An asparagine in a surface loop of this target, a bacterial nuclease with an SNase domain, lies where two helices of a 78-residue minibinder come down on the protein. The structures and binding effects described here are all computed, and nothing has been measured.

Target sequence: MGFTLIKGQFMPKAGAPDGDSVRFKPNNLDLLKKLEGVKAVIGTGVKTKDTVQLRFEGIDAIEKGATKPLSVEAKDNMMKLIGSSIDTPEPRGYILARMTDPHGRVVAFAFSGTTSRVDGSEVFLEATLLGKSVNYKQLLAGYAYPLYYNTLFASLRNKFNKALKQAKRRNRGYWMLDKTLLGVTVNGQDSLATIDPVWPKLWRRFEEYLRSNANMDNFISWLDRKNERVVLIDSTDETGLANVVNVQGNTVSLTQRPENLMIITTIERG

Starting binder: MSIDQEMFEYYAEHVPQPSLEEIKKMPTDELKEIAKELAQGLIHGRNSPENRPLVEAFRTRQDQIKAELKRREEAARR

Predicted complex (target, then binder):
């Protein structure tokens, strides 16, 4: 019932980090075998050797190709939170993990510094400990959106929502410019670099759709064909992601707050 | 044990199991939290034949809670 604690070193110089992802070098790579899902992809290059890419669970940061300077500020805040500095660019830390994503990234809660807990031990992640995570602090700083899958315990989702509420009330980071519910005008692929911040999962669907489409006319039907399922948390109703998106011309909005969406995923076993 | 089975068993052990009479007396916010946990547990258990009796119990309890929440919402509109 727990998460595997994996000690190691954050390795931002081994790859291109962003606000919710960074490379990590475990002290003991064999602990990755405990994770459910596809086999973790371990770097084999000079800079990436023995590192894995982390995906911070429960949060989503705007993509590198999206709105600058906010994408850079989100990355810089994540770097500060893991403890990266001029003097210690690749700091010690630890993660709590139990699964990989389909790309072989380690889905993790990340923590800077040291812990007295034993490497490889099973830890039940309770809300107080979540509050110490890079994941929670990134959301609290306004440099992440919620991204809740069905594999995230409800108690942890509730804790994340407290951070989110405070970030919104204080108008932090993305929340100064967020257009997720108000909508953004999407004028072809090139506009994606300059639109105001939206839920990054929605932005990624824009990017994918616009590879083969010139306008947003078919976006809803395209999403419907992808058949991504979500639960509306407040009502417990299951629906399709297409059903929580509105399109008027080229203006697209989400009709539900991202924190009210629980995305349904299937966990593959090895 | 798979993550799906661990999540389902967690909710089966930890979600409150109120009787119909208790549901009628519980605060609305507490009922809403129980309903959310049951919905999440059902996602993890619904494709598992070995969990079928507990899954059906989850569905029954969720239906009872949602019916009571609907009754309260309708009464508040009057």

That asparagine is the target's N150. Binder helix 3 runs past it and on across target residues 233 to 238, helix 1 covers a largely nonpolar patch around target F153, and helix 4 reaches target T236 and D237. Every mutation is in the binder, and each round is compared with the parent sequence, meaning the top-ranked design up to that point.

Round 1 is I43V, which ranks about level with the parent. In helix 3, the isoleucine rests against target N150 and I264. Valine keeps both and also touches M262, so a slightly smaller branched side chain seems to serve equally well. I43 stays.

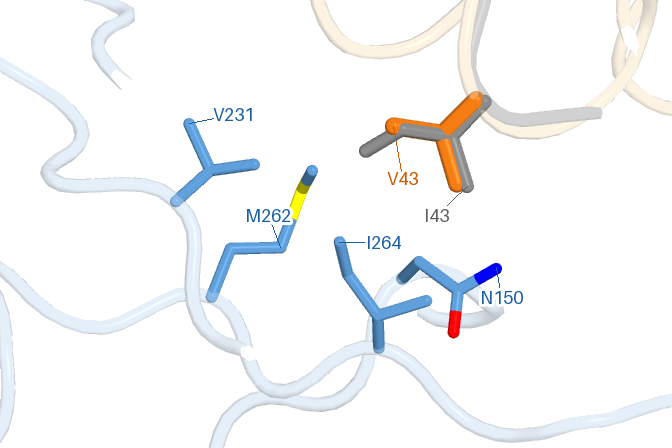
I43V beside target N150, V231, M262 and I264, with the old side chain gray, the new one orange and target residues blue. These views use one predicted model apiece and draw its polar contacts as dashes; only those that persist from model to model count as bonds in the text.

Round 2, Q62N, underperforms badly in silico. The helix 4 glutamine only grazes target T236, yet with the shorter amide the model cannot place the binder reliably. So faint a contact does not explain so large a drop.

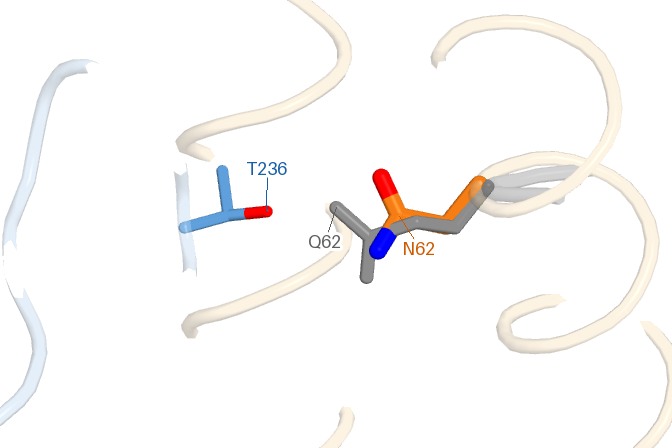
Q62N, overlaid on the parent's pose, near target T236.

In round 3, K36R+I43Y makes the binder far less likely to bind, by the model, and no dependable complex emerges. In the parent, binder K36 lies against target I233 and forms a salt bridge with D234. Arginine keeps that charge, whereas tyrosine puts a large ring where a compact aliphatic group sat. Crowding at position 43 is plausible, but neither mutation is tested alone.

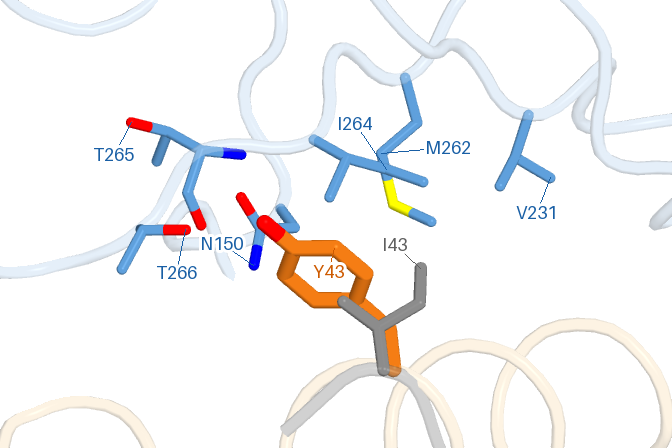
I43Y, overlaid on the parent's pose, among target N150, V231, M262, I264, T265 and T266.

Round 4 brings A39M+Q62K, and predicted affinity is higher. In helix 3, alanine reaches only target T236, while methionine extends to V231 as well, a flexible nonpolar chain meeting a nonpolar strand residue. K62 skims T236 much as glutamine did, though its charge may suit the nearby acidic D237 and E238. Binder K66 also gains a hydrogen bond to the backbone of target S235. The credit cannot be divided, and both mutations enter the parent sequence.

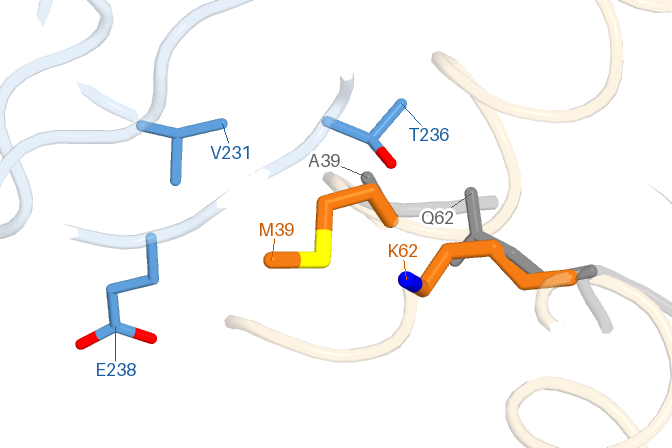
A39M+Q62K with target V231, T236 and E238.

Round 5, I3L+M39D, ranks far worse than this new parent and yields no trustworthy pose. In helix 1, I3 nestles among target E36, R98, M99 and I267, with its backbone hydrogen-bonded to E36. Leucine changes the branching there, while aspartate replaces the methionine against target V231 and T236 with a charge. Burying a carboxylate near an already acidic stretch looks costly, although leucine may contribute.

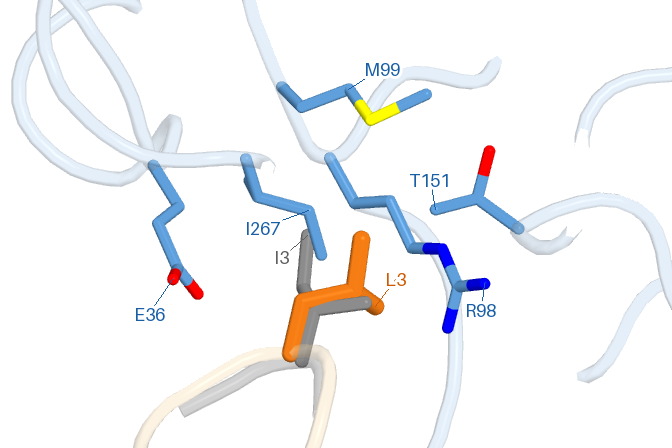
I3L, overlaid on the parent's pose, with target E36, R98, M99, T151 and I267.

M7V+Y11A, in round 6, is expected to reduce affinity. Binder M7 lies against target T151 and F153; valine keeps F153 and touches M1 but loses T151. Y11 hydrogen-bonds to the backbone of target A154, whereas alanine makes no lasting contact. Binder Y10 also comes off F153. Helix 1 apparently needs side chains with reach, though either truncation could be responsible.

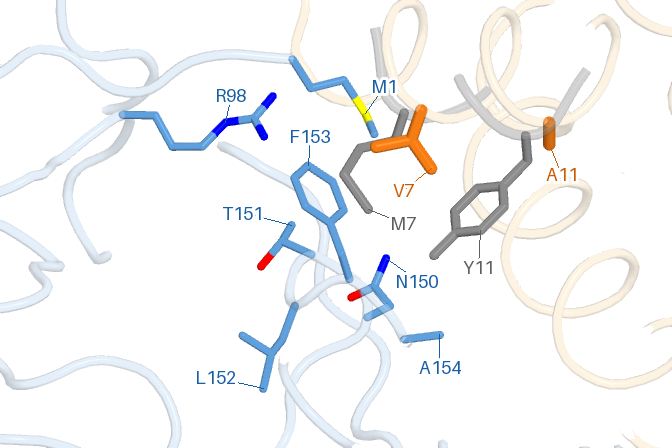
M7V+Y11A with target M1, R98, N150, T151, L152, F153 and A154.

Round 7 tries I43V again, now alongside M39 and K62, and predicted affinity is essentially unchanged. Valine once more retains target N150 and I264 and adds M262. The tolerance holds in both backgrounds, and the parent keeps isoleucine.

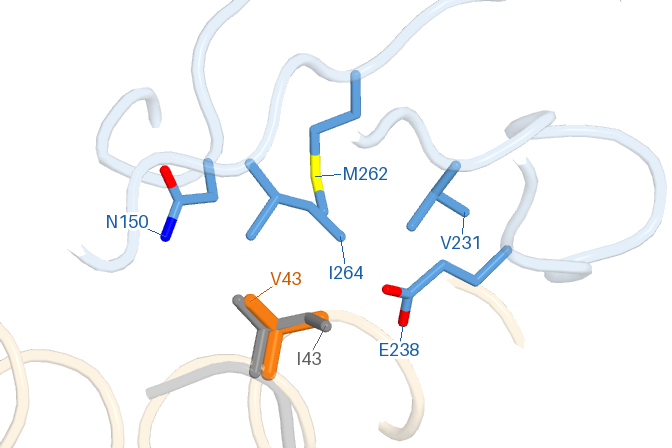
I43V with target N150, V231, E238, M262 and I264.

With I3V+Q40S in round 8, the design ranks much worse. Binder Q40, in helix 3, hydrogen-bonds to the backbone of target N150 and L152 and to R157, while leaning on M262. A glutamine amide can donate and accept hydrogen bonds at the end of a long arm; serine merely brushes R157 and M262. Meanwhile V3 keeps target E36 and R98 but loses M99 and I267. Both sites are thinned, so the blame cannot be assigned to one.

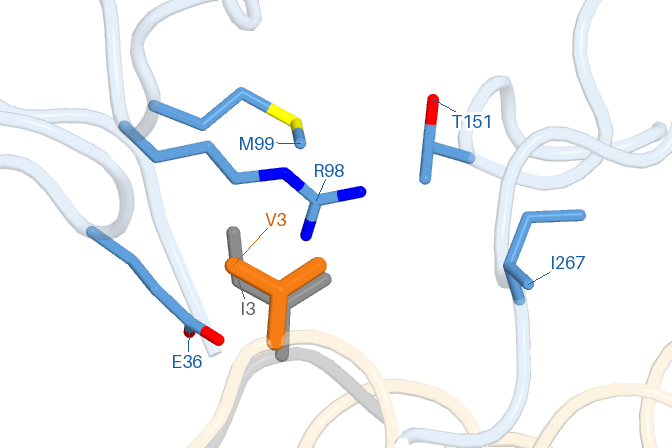
I3V with target E36, R98, M99, T151 and I267.

Round 9, A35Q+Q40H, underperforms the parent in silico. Q35 in helix 3 settles against target T236, which alanine hardly reached. H40 keeps the hydrogen bond to target R157 and touches A154 and M262, but the backbone bonds to N150 and L152 disappear. Elsewhere, binder Y10 leaves target F124, H44 leaves T151, and K66 loses its bond to S235. The rigid ring may be a poor substitute for the amide, though Q35 could also be shifting the fit.

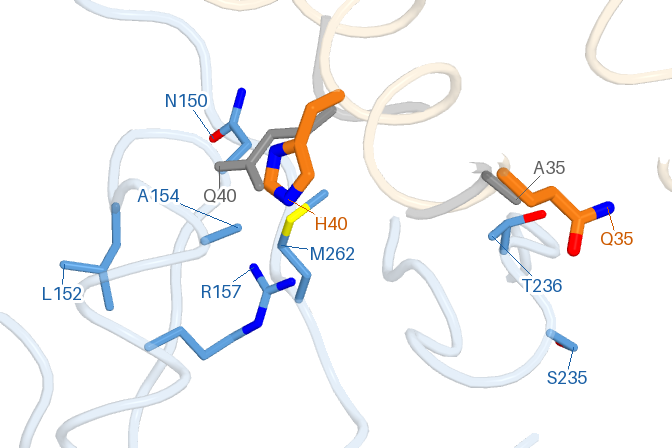
A35Q+Q40H with target N150, L152, A154, R157, S235, T236 and M262.

For R46Y in round 10, predicted affinity is lower. The helix 3 arginine forms a salt bridge with target E238, and the neutral tyrosine finds no consistent partner. As this mutation comes alone, the lost charge pair is the likeliest cause.

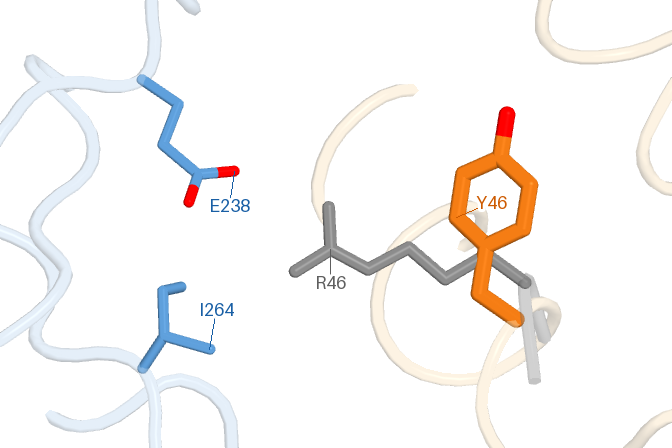
R46Y near target E238 and I264.

Round 11, I3R, leaves the binder less likely to bind, by the model. Arginine still touches target E36 but forms no salt bridge with it, and gives up the backbone hydrogen bond along with R98, M99 and I267. Binder E6 gains a salt bridge to target R98, while Y10 loses F124. The site seems to reward a nonpolar fit more than a positive charge, perhaps because R98 is positive too.

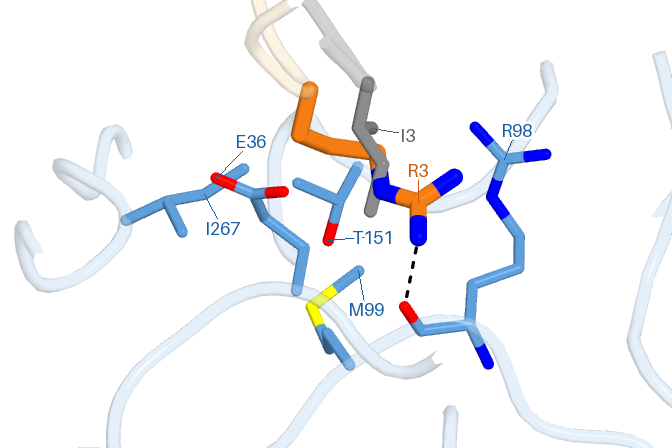
I3R with target E36, R98, M99, T151 and I267.

H44N, in round 12, outperforms the parent in silico. The helix 3 histidine hydrogen-bonds to the backbone of target N150 and presses against N150 and T151. Asparagine keeps only the hydrogen bond, but helix 1 gains: binder I3 reaches target T151, D4 hydrogen-bonds to N150, and M7 meets L152. Binder Q40 does lose target M262 and its bond to the L152 backbone. Removing the ring probably lets helix 1 sit closer to the loop. N44 joins the parent sequence.

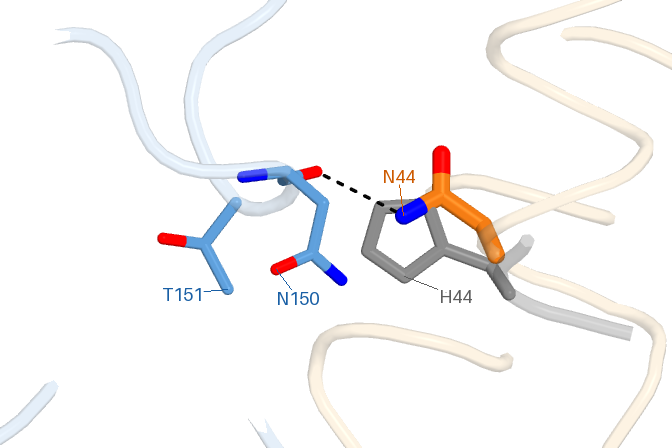
H44N beside target N150 and T151.

Round 13 is M7F, which is expected to reduce affinity sharply. Phenylalanine keeps methionine's contacts with target T151, L152 and F153 and adds M1 and R98. Binder Q40 recovers target L152 and M262, and N44 gains a further bond to N150, but D4 loses its own. The contacts do not account for the size of the drop. A rigid ring may strain a spot that flexible methionine fills comfortably.

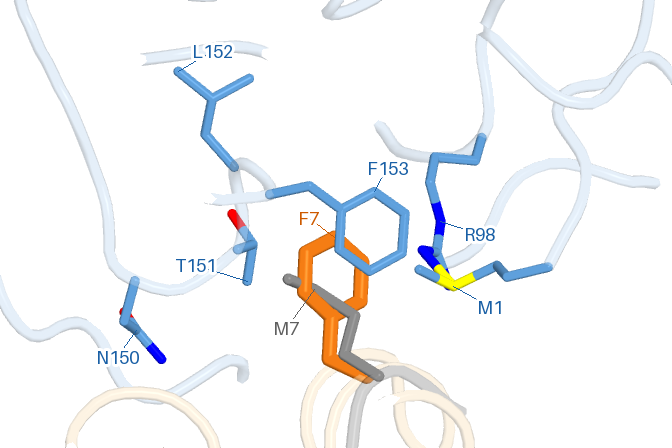
M7F with target M1, R98, N150, T151, L152 and F153.

Round 14, K36Q, ranks about the same as the parent. Glutamine still lies against target I233 but loses the salt bridge to D234. That charge pair appears to contribute little, possibly because water competes for it. The parent keeps K36.

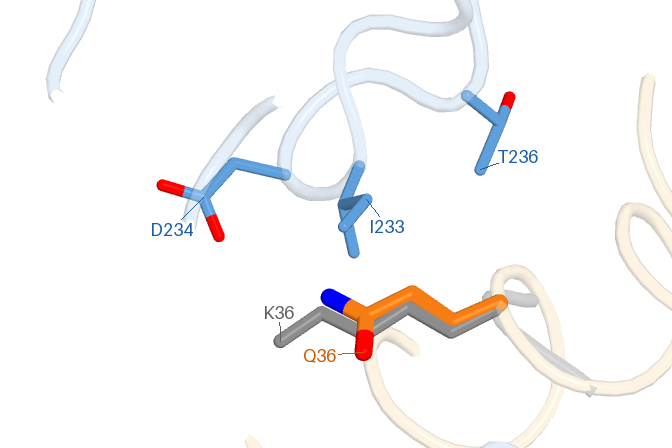
K36Q with target I233, D234 and T236.

The best design overall is the one from round 12, carrying A39M+H44N+Q62K. It ranks far better than the start, and its interface is predicted with confidence. In that model, binder M39 also reaches target M262, and K62 hydrogen-bonds to target T236.

Final binder: MSIDQEMFEYYAEHVPQPSLEEIKKMPTDELKEIAKELMQGLINGRNSPENRPLVEAFRTRKDQIKAELKRREEAARR

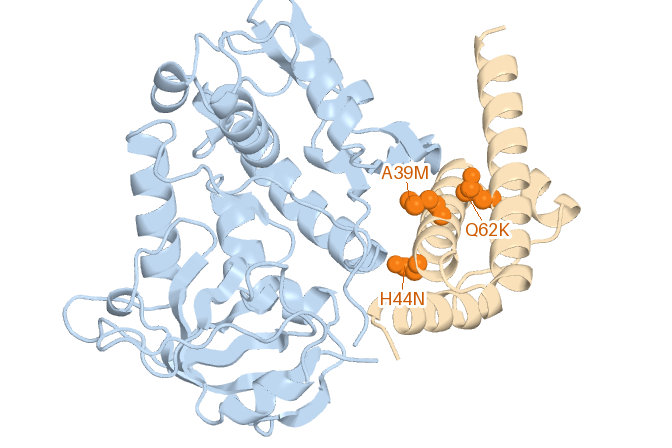
The whole final complex, with the target pale blue, the binder pale orange and side chains that differ from the start as orange spheres.

On helix 1, the predictions favor isoleucine at position 3 against target E36, R98 and M99, methionine at 7 against T151, L152 and F153, and tyrosines at 10 and 11 around F124, F153 and A154. Around target N150 they favor amides: Q40, which also bonds to R157, and a compact N44, which appears to leave room for binder D4. Toward target V231, M262 and I264 they favor aliphatic side chains, with methionine at 39 and isoleucine or valine at 43, although M39 is supported only jointly with K62. Facing target D237 and E238, the preferred design carries K66 and R46, whereas the charge at binder position 36 looks optional.

The clearest things to avoid, by the model, are the single mutations I3R, M7F, R46Y and Q62N. Aspartate at 39, tyrosine at 43, serine or histidine at 40, and shorter side chains on helix 1 are also suspect, but they rank worse only as members of pairs.